Engineer: The target is molybdenum cofactor cytidylyltransferase: MFVTGLVLAADGSPRLGVPRQLLAYRGETLLGAALDTARDCGFDQLVVTLGTAADQIRDRIDLDGVRVVDTPHADTGSSSIVPALDAVDRRTDGLVVLRGDQPGITSAAVWSLVAEAATPIGVTRYDDGRGYPCWFGRETFGSLRSLRSDQDLWPLIETGPHPVTDVDALGNLPLSVDTWDDYQTLVGHYTAEPAPPAPISTRARRPSHTRTNL

The starting design is a 69-residue minibinder: SEALIAEILRKLEMVNQAVAEASISASEVRAEWADFRKFEKEAKKGGEEGLRAIIAYLDDLIAKVRRMG

The predicted pose of the binder on its target:
Amino acid sequence: MFVTGLVLAADGSPRLGVPRQLLAYRGETLLGAALDTARDCGFDQLVVTLGTAADQIRDRIDLDGVRVVDTPHADTGSSSIVPALDAVDRRTDGLVVLRGDQPGITSAAVWSLVAEAATPIGVTRYDDGRGYPCWFGRETFGSLRSLRSDQDLWPLIETGPHPVTDVDALGNLPLSVDTWDDYQTLVGHYTAEPAPPAPISTRARRPSHTRTNL
Amino acid sequence: SEALIAEILRKLEMVNQAVAEASISASEVRAEWADFRKFEKEAKKGGEEGLRAIIAYLDDLIAKVRRMG
């Protein structure tokens, strides 16, 4: 079985003012940590989608062994998954989708997903909801090509034509980073690392602990 | 309890690290992981005693993975 990993890292960072992919995390970058985990998953191919921060990312993050797909329009609501499918090896039997801003996704969750997804779509079920990683068998690639944005991925999973298996994982949904509050929650206290420069506008606060990508 | 679940999550991170350091094959990892998942699903039914059993299994798995590398 040929398995391709796809790390989605094309998101813009309008509420941060700096590329989220380059935020400091455990002695490296946020995306660097996510890619290190992805390298440990045993994928036959590893693909990353990059957006408008691609040049900065290439300068600062090790992309060795990773097929890079530039998707500059994804910042404006276009899908990064659709262009990525053109880079997926033709031998691919299934695609594992991960998020470059969720360093809490584990190789263990990926191994469980690949081993236990019995249907064309598999999702990881955490204690507080469905999330990443997600499995897409080759028969779903036609449906993936119809996505208008990466946000349409969950509507496809929830209401689309393909059967879905939930694969259980312990713990809560891995944190993602869209705001400074998200980043502070992810890294814990202010004493660990200096904050990146704030945007011109003040930080927007979210009233909920619910992840936004579900 | 939340403390036992937090311990399991820490042990899962240690498995990931041990696999990365040991350079074991993807097929060997999948076989060991499938056995763990079968155990974990049954053990979860036993409440806190089940969670303690998962922790003990993960300790043995970490040691086994390190020996395989």
């Amino acid at each position: 079985m040929f398995v391709t990993g796809l790390v989605l890292a094309a998101d813009g960072s309008p509420r941060l003012g700096v590329p989220r992919q380059l935020l400091a995390y455990r002695g490296e970058t946020l995306l660097g940590a996510a890619l290190d985990t992805a390298r440990d998953c045993g994928f036959d191919q590893l693909v990353v989608t990059l957006g408008t921060a691609a040049d900065q990312i290439r300068d600062r993050i090790d992309l060795d062994g990773v097929r890079v797909v530039d998707t500059p329009h994804a910042d404006t609501g276009s899908s990064s998954i659709v262009p990525a499918l053109d880079a997926v090896d033709r031998r691919t039997d299934g695609l594992v989708v991960l998020r470059g801003d969720q360093p809490g996704i584990t190789s263990a969750a990926v191994w469980s997903l690949v081993a236990e997804a019995a249907t064309p779509i598999g999702v990881t079920r955490y204690d507080d909801g469905r999330g990443y990683p997600c499995w897409f068998g080759r028969e779903t690639f036609g449906s993936l090509r119809s996505l208008r944005s990466d946000q349409d991925l969950w509507p496809l999973i929830e209401t689309g034509p393909h059967p879905v298996t939930d694969v259980d994982a312990l713990g809560n949904l891995p944190l993602s980073v869209d705001t400074w509050d998200d980043y502070q929650t992810l890294v814990g206290h202010y004493t660990a690392e200096p904050a990146p420069p704030a945007p011109i506008s003040t930080r927007a606060r979210r009233p909920s602990h619910t992840r936004t990508n579900l | 309890s939340e403390a036992l679940i937090a311990e399991i999550l820490r042990k899962l991170e240690m498995v990931n690290q041990a696999v990365a350091e040991a350079s074991i094959s993807a097929s060997e990892v999948r076989a060991e992981w499938a056995d763990f998942r079968k155990f974990e699903k049954e053990a979860k039914k036993g409440g806190e005693e089940g969670l303690r059993a998962i922790i003990a299994y993960l300790d043995d798995l970490i040691a086994k993975v390190r020996r395989m590398g």

How does it sit?

Analyst: The structures are modelled, so every binding effect here is a prediction, not a measurement. On binder helix 1, Ile8 rests on target Leu170, Val15 and Val19 meet target Trp111, and Asn16 hydrogen-bonds to target Ser107. On helix 2, Val29 and Trp33 also lie against Trp111, Arg37 and Lys41 form salt bridges with target Glu116, and Lys44 contacts Leu170.

Engineer: Do the binder mutations Ala20 to Arg and Lys44 to Arg improve complementarity?

Analyst: Yes, predicted binding improves, and this candidate becomes the current lead. Ala20 only grazes target Asp40, whereas the longer, positive arginine forms a salt bridge with it. Arg44 has less contact with target Leu170 than the lysine, so the bridge is the likelier explanation, though neither mutation is isolated.

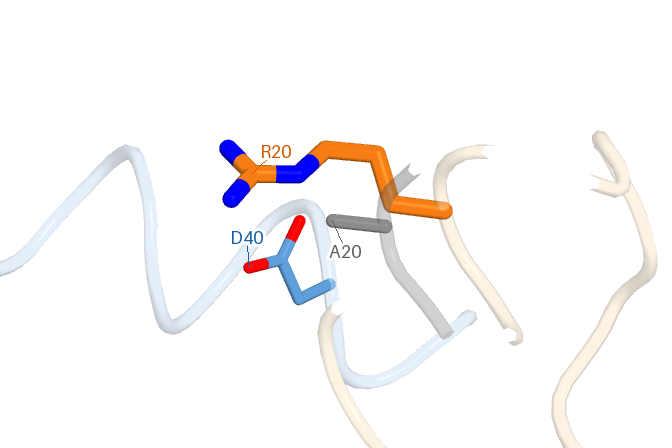
Ala20 to Arg beside target Asp40, with the old side chain gray, the new one orange and target residues blue. These views use one predicted model apiece and draw its polar contacts as dashes; only those that persist from model to model count as bonds in the text.

Engineer: Is the candidate with Glu13 to Asp and Lys41 to Arg a better binder than the current lead?

Analyst: No, they are predicted to be on par, so the lead stays. Neither acid at position 13 on helix 1 holds a steady target contact in this pose, and either base at 41 pairs with target Glu116.

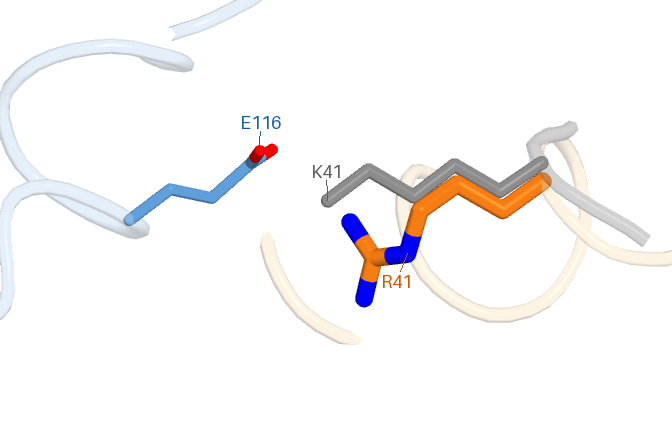
Lys41 to Arg beside target Glu116.

Engineer: Do Arg20 to His and Trp33 to Tyr favour or disfavour binding?

Analyst: They disfavour predicted binding and are dropped. In the lead, Arg20 pairs with target Asp40, while Trp33 covers target Ala108 and Trp111 and hydrogen-bonds to Ser112. The candidate has no reliable pose, so I can only infer that a mostly neutral histidine and a smaller ring replace them poorly.

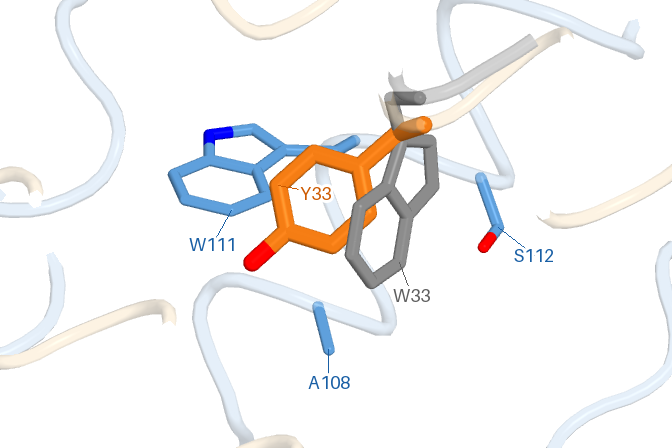
Trp33 to Tyr, laid onto the earlier design's pose, with target Ala108, Trp111 and Ser112.

Engineer: What is the net effect of Ile5 to Tyr, Ala26 to Gln and Arg37 to Thr?

Analyst: A large predicted loss, so the lead stands. There, Ile5 has no steady contact, Ala26 sits against target Gly42, and Arg37 bonds to target Ser112, Glu116 and the Asp168 backbone. Threonine is probably too short for that network, and glutamine may crowd Gly42, but the candidate cannot be placed confidently and the cause stays open.

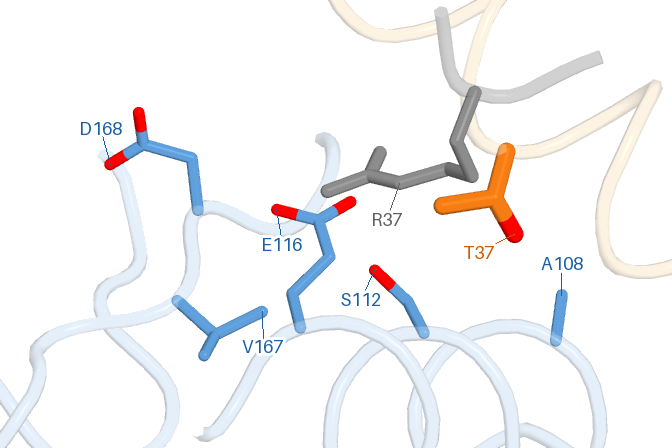
Arg37 to Thr among target residues including Ser112, Glu116 and Asp168.

Engineer: Is Asn16 to Trp with Arg37 to Tyr an upgrade or a downgrade?

Analyst: A steep predicted downgrade, and neither is kept. Bulky rings replace both the small amide that bonds to target Ser107 and the charge that pairs with target Glu116. Either could hurt, and there is no dependable pose to distinguish them.

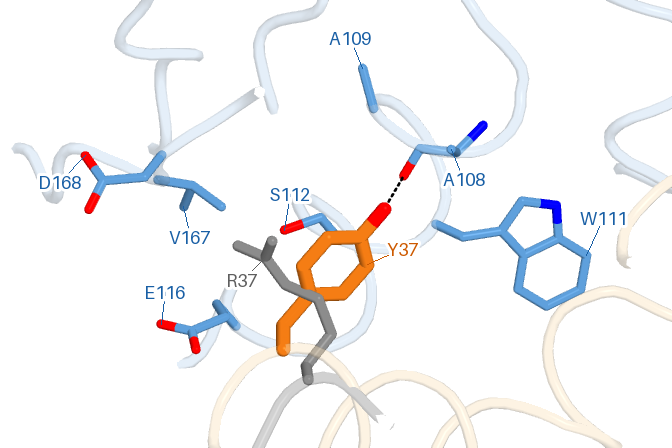
Arg37 to Tyr among target residues including Trp111, Ser112 and Glu116.

Engineer: Is binding better after Leu9 to His, Arg10 to Thr and Arg37 to Val?

Analyst: Better, yes, by prediction, and all three enter the lead. Val37 trades arginine's polar network for packing against target Trp111 and Ser112. On helix 1, Leu9 rests on target Leu170, while His9 only brushes it and target Thr106; position 10 has no steady contact either way.

The pose also shifts. Binder Ile5 reaches target Gly171, Leu12 meets Thr106, and Glu13 pairs with target Arg26, while Val19 leaves Trp111 and Trp33 loses its bond to Ser112. Arg37 is thus replaceable in this combination, so its loss alone may not explain the earlier setbacks.

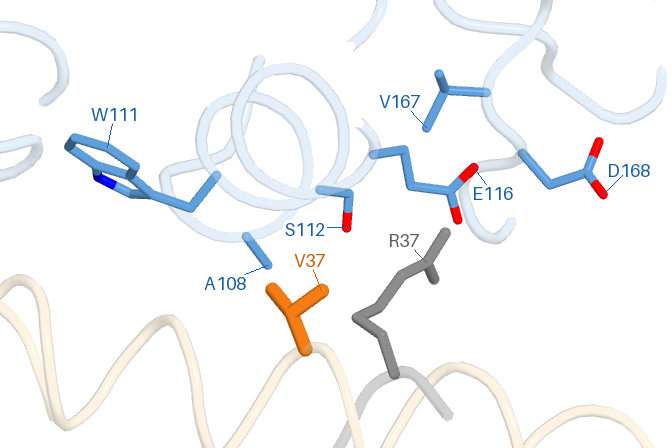
Arg37 to Val among target residues including Ala108, Trp111 and Ser112.

Engineer: Do His9 to Trp and Lys41 to Tyr improve the fit?

Analyst: No, predicted binding worsens greatly, and the lead holds. Tyrosine cannot reproduce the salt bridge from Lys41 to target Glu116, and tryptophan may be too large where His9 skims target Thr106 and Leu170. Without a trustworthy pose, both explanations are inferences.

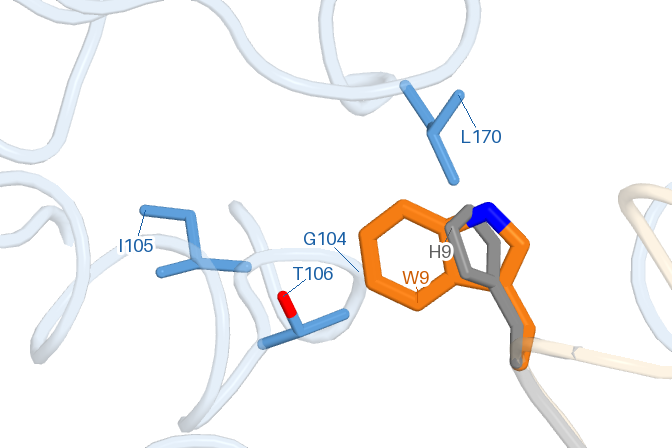
His9 to Trp, laid onto the earlier design's pose, near target Thr106 and Leu170.

Engineer: Does Leu12 to Gln make a better binder than the current lead?

Analyst: Yes, a far better one by prediction, and it takes over as lead. Leu12 on helix 1 presses against target Thr106 and Ala108, which glutamine touches only lightly. Elsewhere, His9 gains a hydrogen bond to the target's Leu170 backbone, Ala26 meets target Asp40, and Ile5 moves from target Gly171 to Leu170. A flexible polar side chain may let its neighbours settle, since its own contacts do not explain the gain.

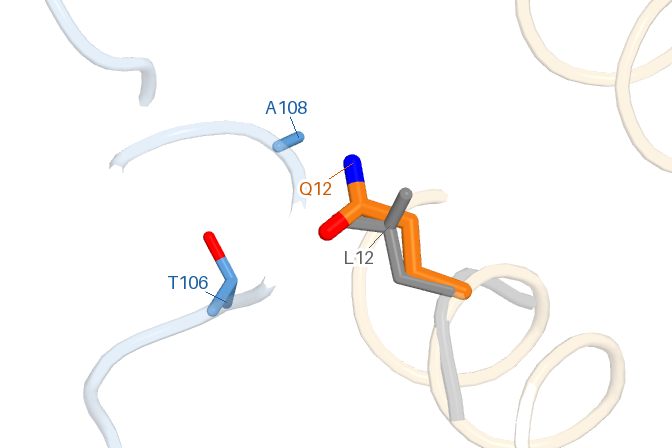
Leu12 to Gln beside target Thr106 and Ala108.

Engineer: Do Ala34 to Leu and Phe36 to Tyr favour binding or disfavour it?

Analyst: They favour predicted binding, and both helix 2 mutations join the lead. Leu34 reaches target Trp111, where alanine has no steady contact, while either ring at 36 lies against target Ala108. Binder Arg30 gains a hydrogen bond to the target's Met1 backbone, and Leu51 leaves target Leu170. Covering more of the tryptophan plausibly helps, though the two effects are not separated.

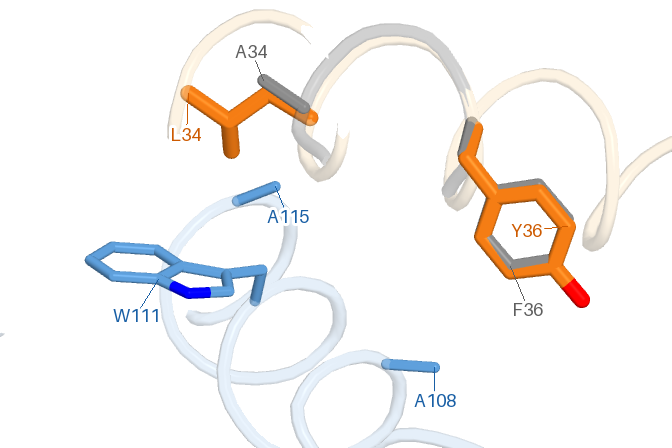
Phe36 to Tyr and Ala34 to Leu with target Ala108, Trp111 and Ala115.

Engineer: What is the net effect of Leu34 to Val, Lys41 to Gly and Ile54 to Gln?

Analyst: A large loss in computed binding, so none is kept. The shorter valine loses target Trp111, and glycine gives up the salt bridge to target Glu116 and may loosen the helix. Position 54 on helix 3 grazes target Leu170 either way. Binder Arg30 also loses its bond to the target's Gly42 backbone, and binder Glu40 leaves Leu170.

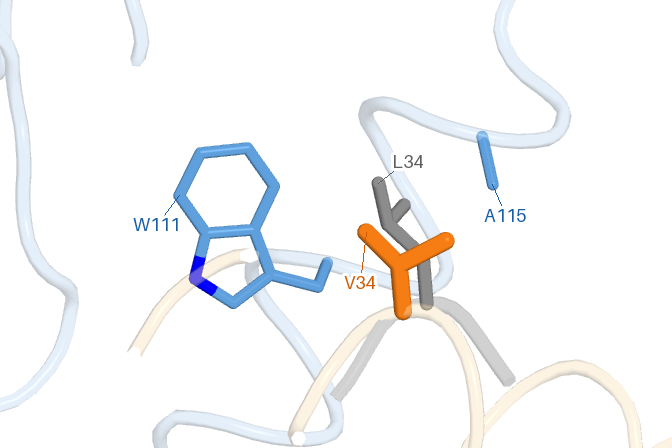
Leu34 to Val beside target Trp111 and Ala115.

Engineer: Is Asn16 to Tyr an upgrade or a downgrade?

Analyst: A severe predicted downgrade, so Asn16 stays. It nestles against target Asp40 and hydrogen-bonds to Ser107, while the tyrosine candidate has no reliable pose. This site probably lacks room for a large ring, which also fits the earlier candidate carrying Trp16.

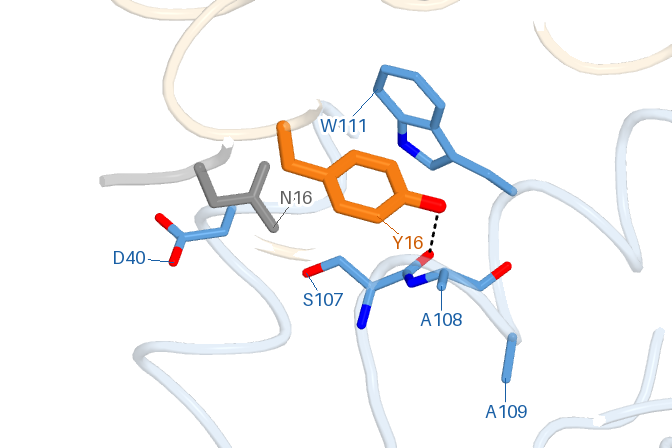
Asn16 to Tyr among target residues including Asp40, Ser107 and Trp111.

Engineer: Is binding better after Ile5 to Tyr and Glu13 to Lys, or not?

Analyst: It is predicted to be worse, and both are set aside. Tyr5 keeps isoleucine's contact with target Leu170 and adds Gly171, but His9 loses its backbone bond there. Lys13 puts a positive charge beside target Arg26 in place of a salt bridge, so repulsion is a likely contributor.

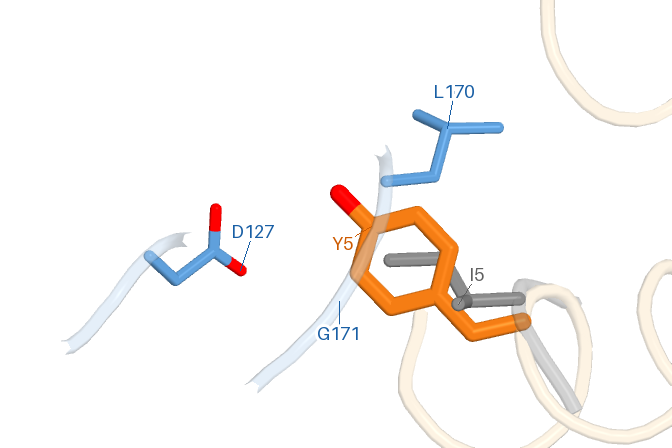
Ile5 to Tyr with target Asp127, Leu170 and Gly171.

Engineer: Does Tyr36 to Arg improve complementarity?

Analyst: No, modelled binding worsens sharply, so Tyr36 remains. Its ring covers target Ala108, whereas arginine only skims that residue and Ser107. Binder His9, Glu13 and Trp33 also lose contacts with target Leu170, Arg26 and Ser107, respectively. A flat ring seems to suit alanine's methyl group much better than a flexible, charged chain.

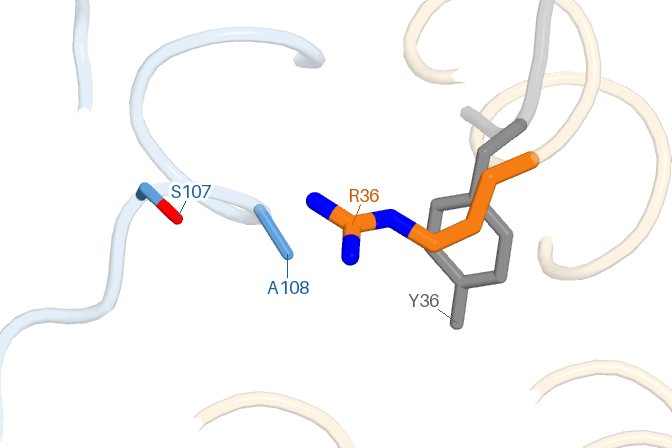
Tyr36 to Arg beside target Ser107 and Ala108.

Engineer: Is the version with Ile8 to Tyr and Ser27 to Gln a better binder than the lead?

Analyst: No, it is predicted to be poorer and is not kept. Tyr8 still meets target Leu170, but Gln27 on helix 2 loses serine's contact with target Gly42. The pose shifts, costing Ile5 its packing and His9 its hydrogen bond at Leu170. Added bulk at either position may be responsible.

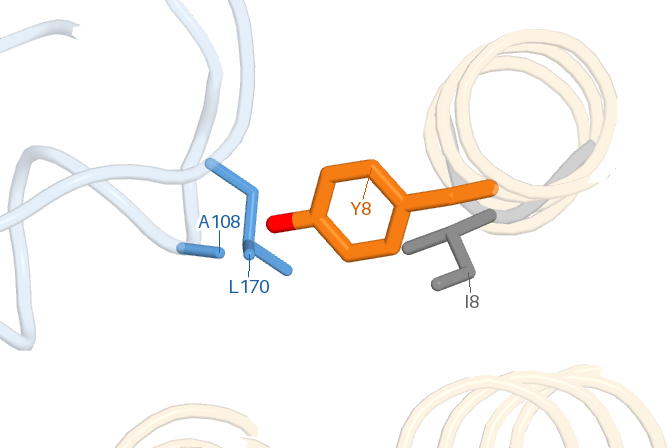
Ile8 to Tyr with target Ala108 and Leu170.

Engineer: Do Arg44 to Lys and Glu48 to Ala favour or disfavour binding?

Analyst: Neither, by prediction, so the lead is unchanged. Both bases at 44 hydrogen-bond to the target's Asp168 backbone and lie along Leu170. Position 48 on helix 3 has no steady target contact in either form.

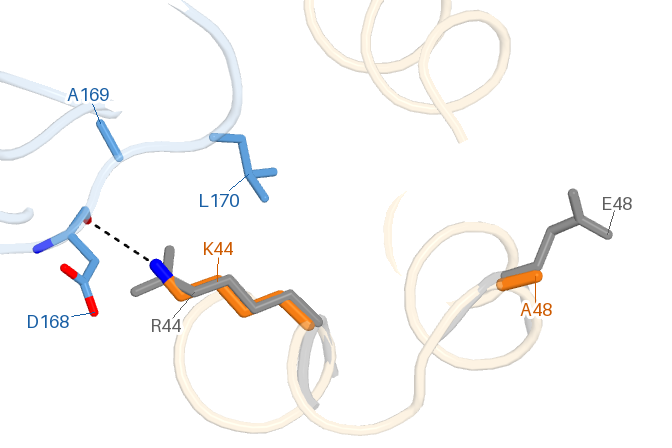
Arg44 to Lys and Glu48 to Ala with target Asp168, Ala169 and Leu170.

Engineer: What is the net effect of Ile8 to Val and Ile54 to Lys?

Analyst: A net predicted loss, so the lead stays. The smaller Val8 still contacts target Leu170, while Lys54 loses isoleucine's faint touch there. Binder His9 and Leu51 gain packing on Leu170, but binder Glu40 leaves it, Ala26 leaves target Asp40, and Arg30 loses its bond to target Gly42. These mixed changes point to no single cause.

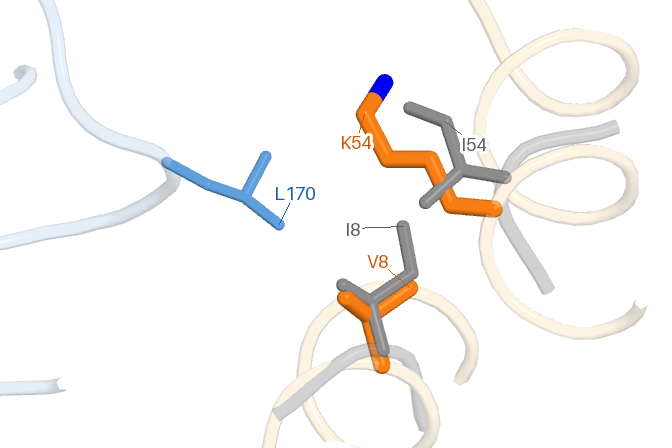
Ile8 to Val and Ile54 to Lys around target Leu170.

Engineer: Which design ranks highest overall?

Analyst: The lead that adds Leu34 and Tyr36, which is predicted to bind far better than the start: SEALIAEIHTKQEMVNQAVREASISASEVRAEWLDYVKFEKEARKGGEEGLRAIIAYLDDLIAKVRRMG

It also carries His9, Thr10, Gln12, Arg20, Val37 and Arg44, and its interface is modelled with confidence.

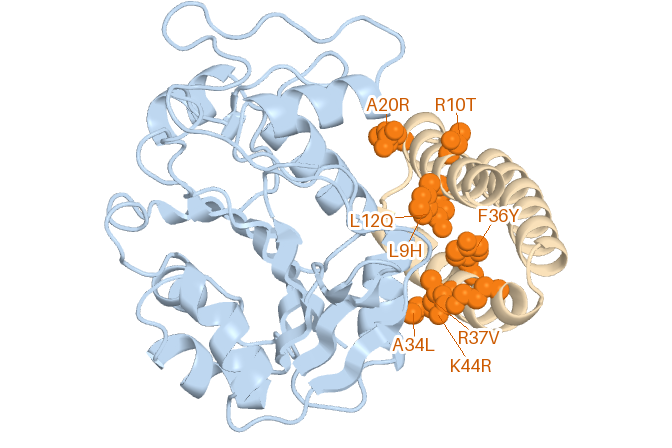
The whole final complex, with the target pale blue, the binder pale orange and side chains that differ from the start as orange spheres.

Engineer: What does this target want from a binder?

Analyst: The predictions favour a hydrophobic centre over target Ala108 and Trp111, with aromatic rings at binder positions 33 and 36, leucine at 34 and valine at 37. Binder Ile5 and Ile8 cover target Leu170, while His9 bonds to its backbone. Glutamine is strongly preferred to leucine at 12, and compact Asn16 suits target Ser107.

Around that centre, they favour matched charges: binder Glu13 with target Arg26, Arg20 with target Asp40, and Arg30 with target Asp44. Lysine or arginine serves at 41, facing target Glu116, and at 44, facing the target's Asp168 backbone. The clearest things to avoid are a large ring at 16 and arginine at 36. Candidates with several mutations also caution against a positive charge at 13, losing the charge at 41, shortening Leu34 or resizing Ile8.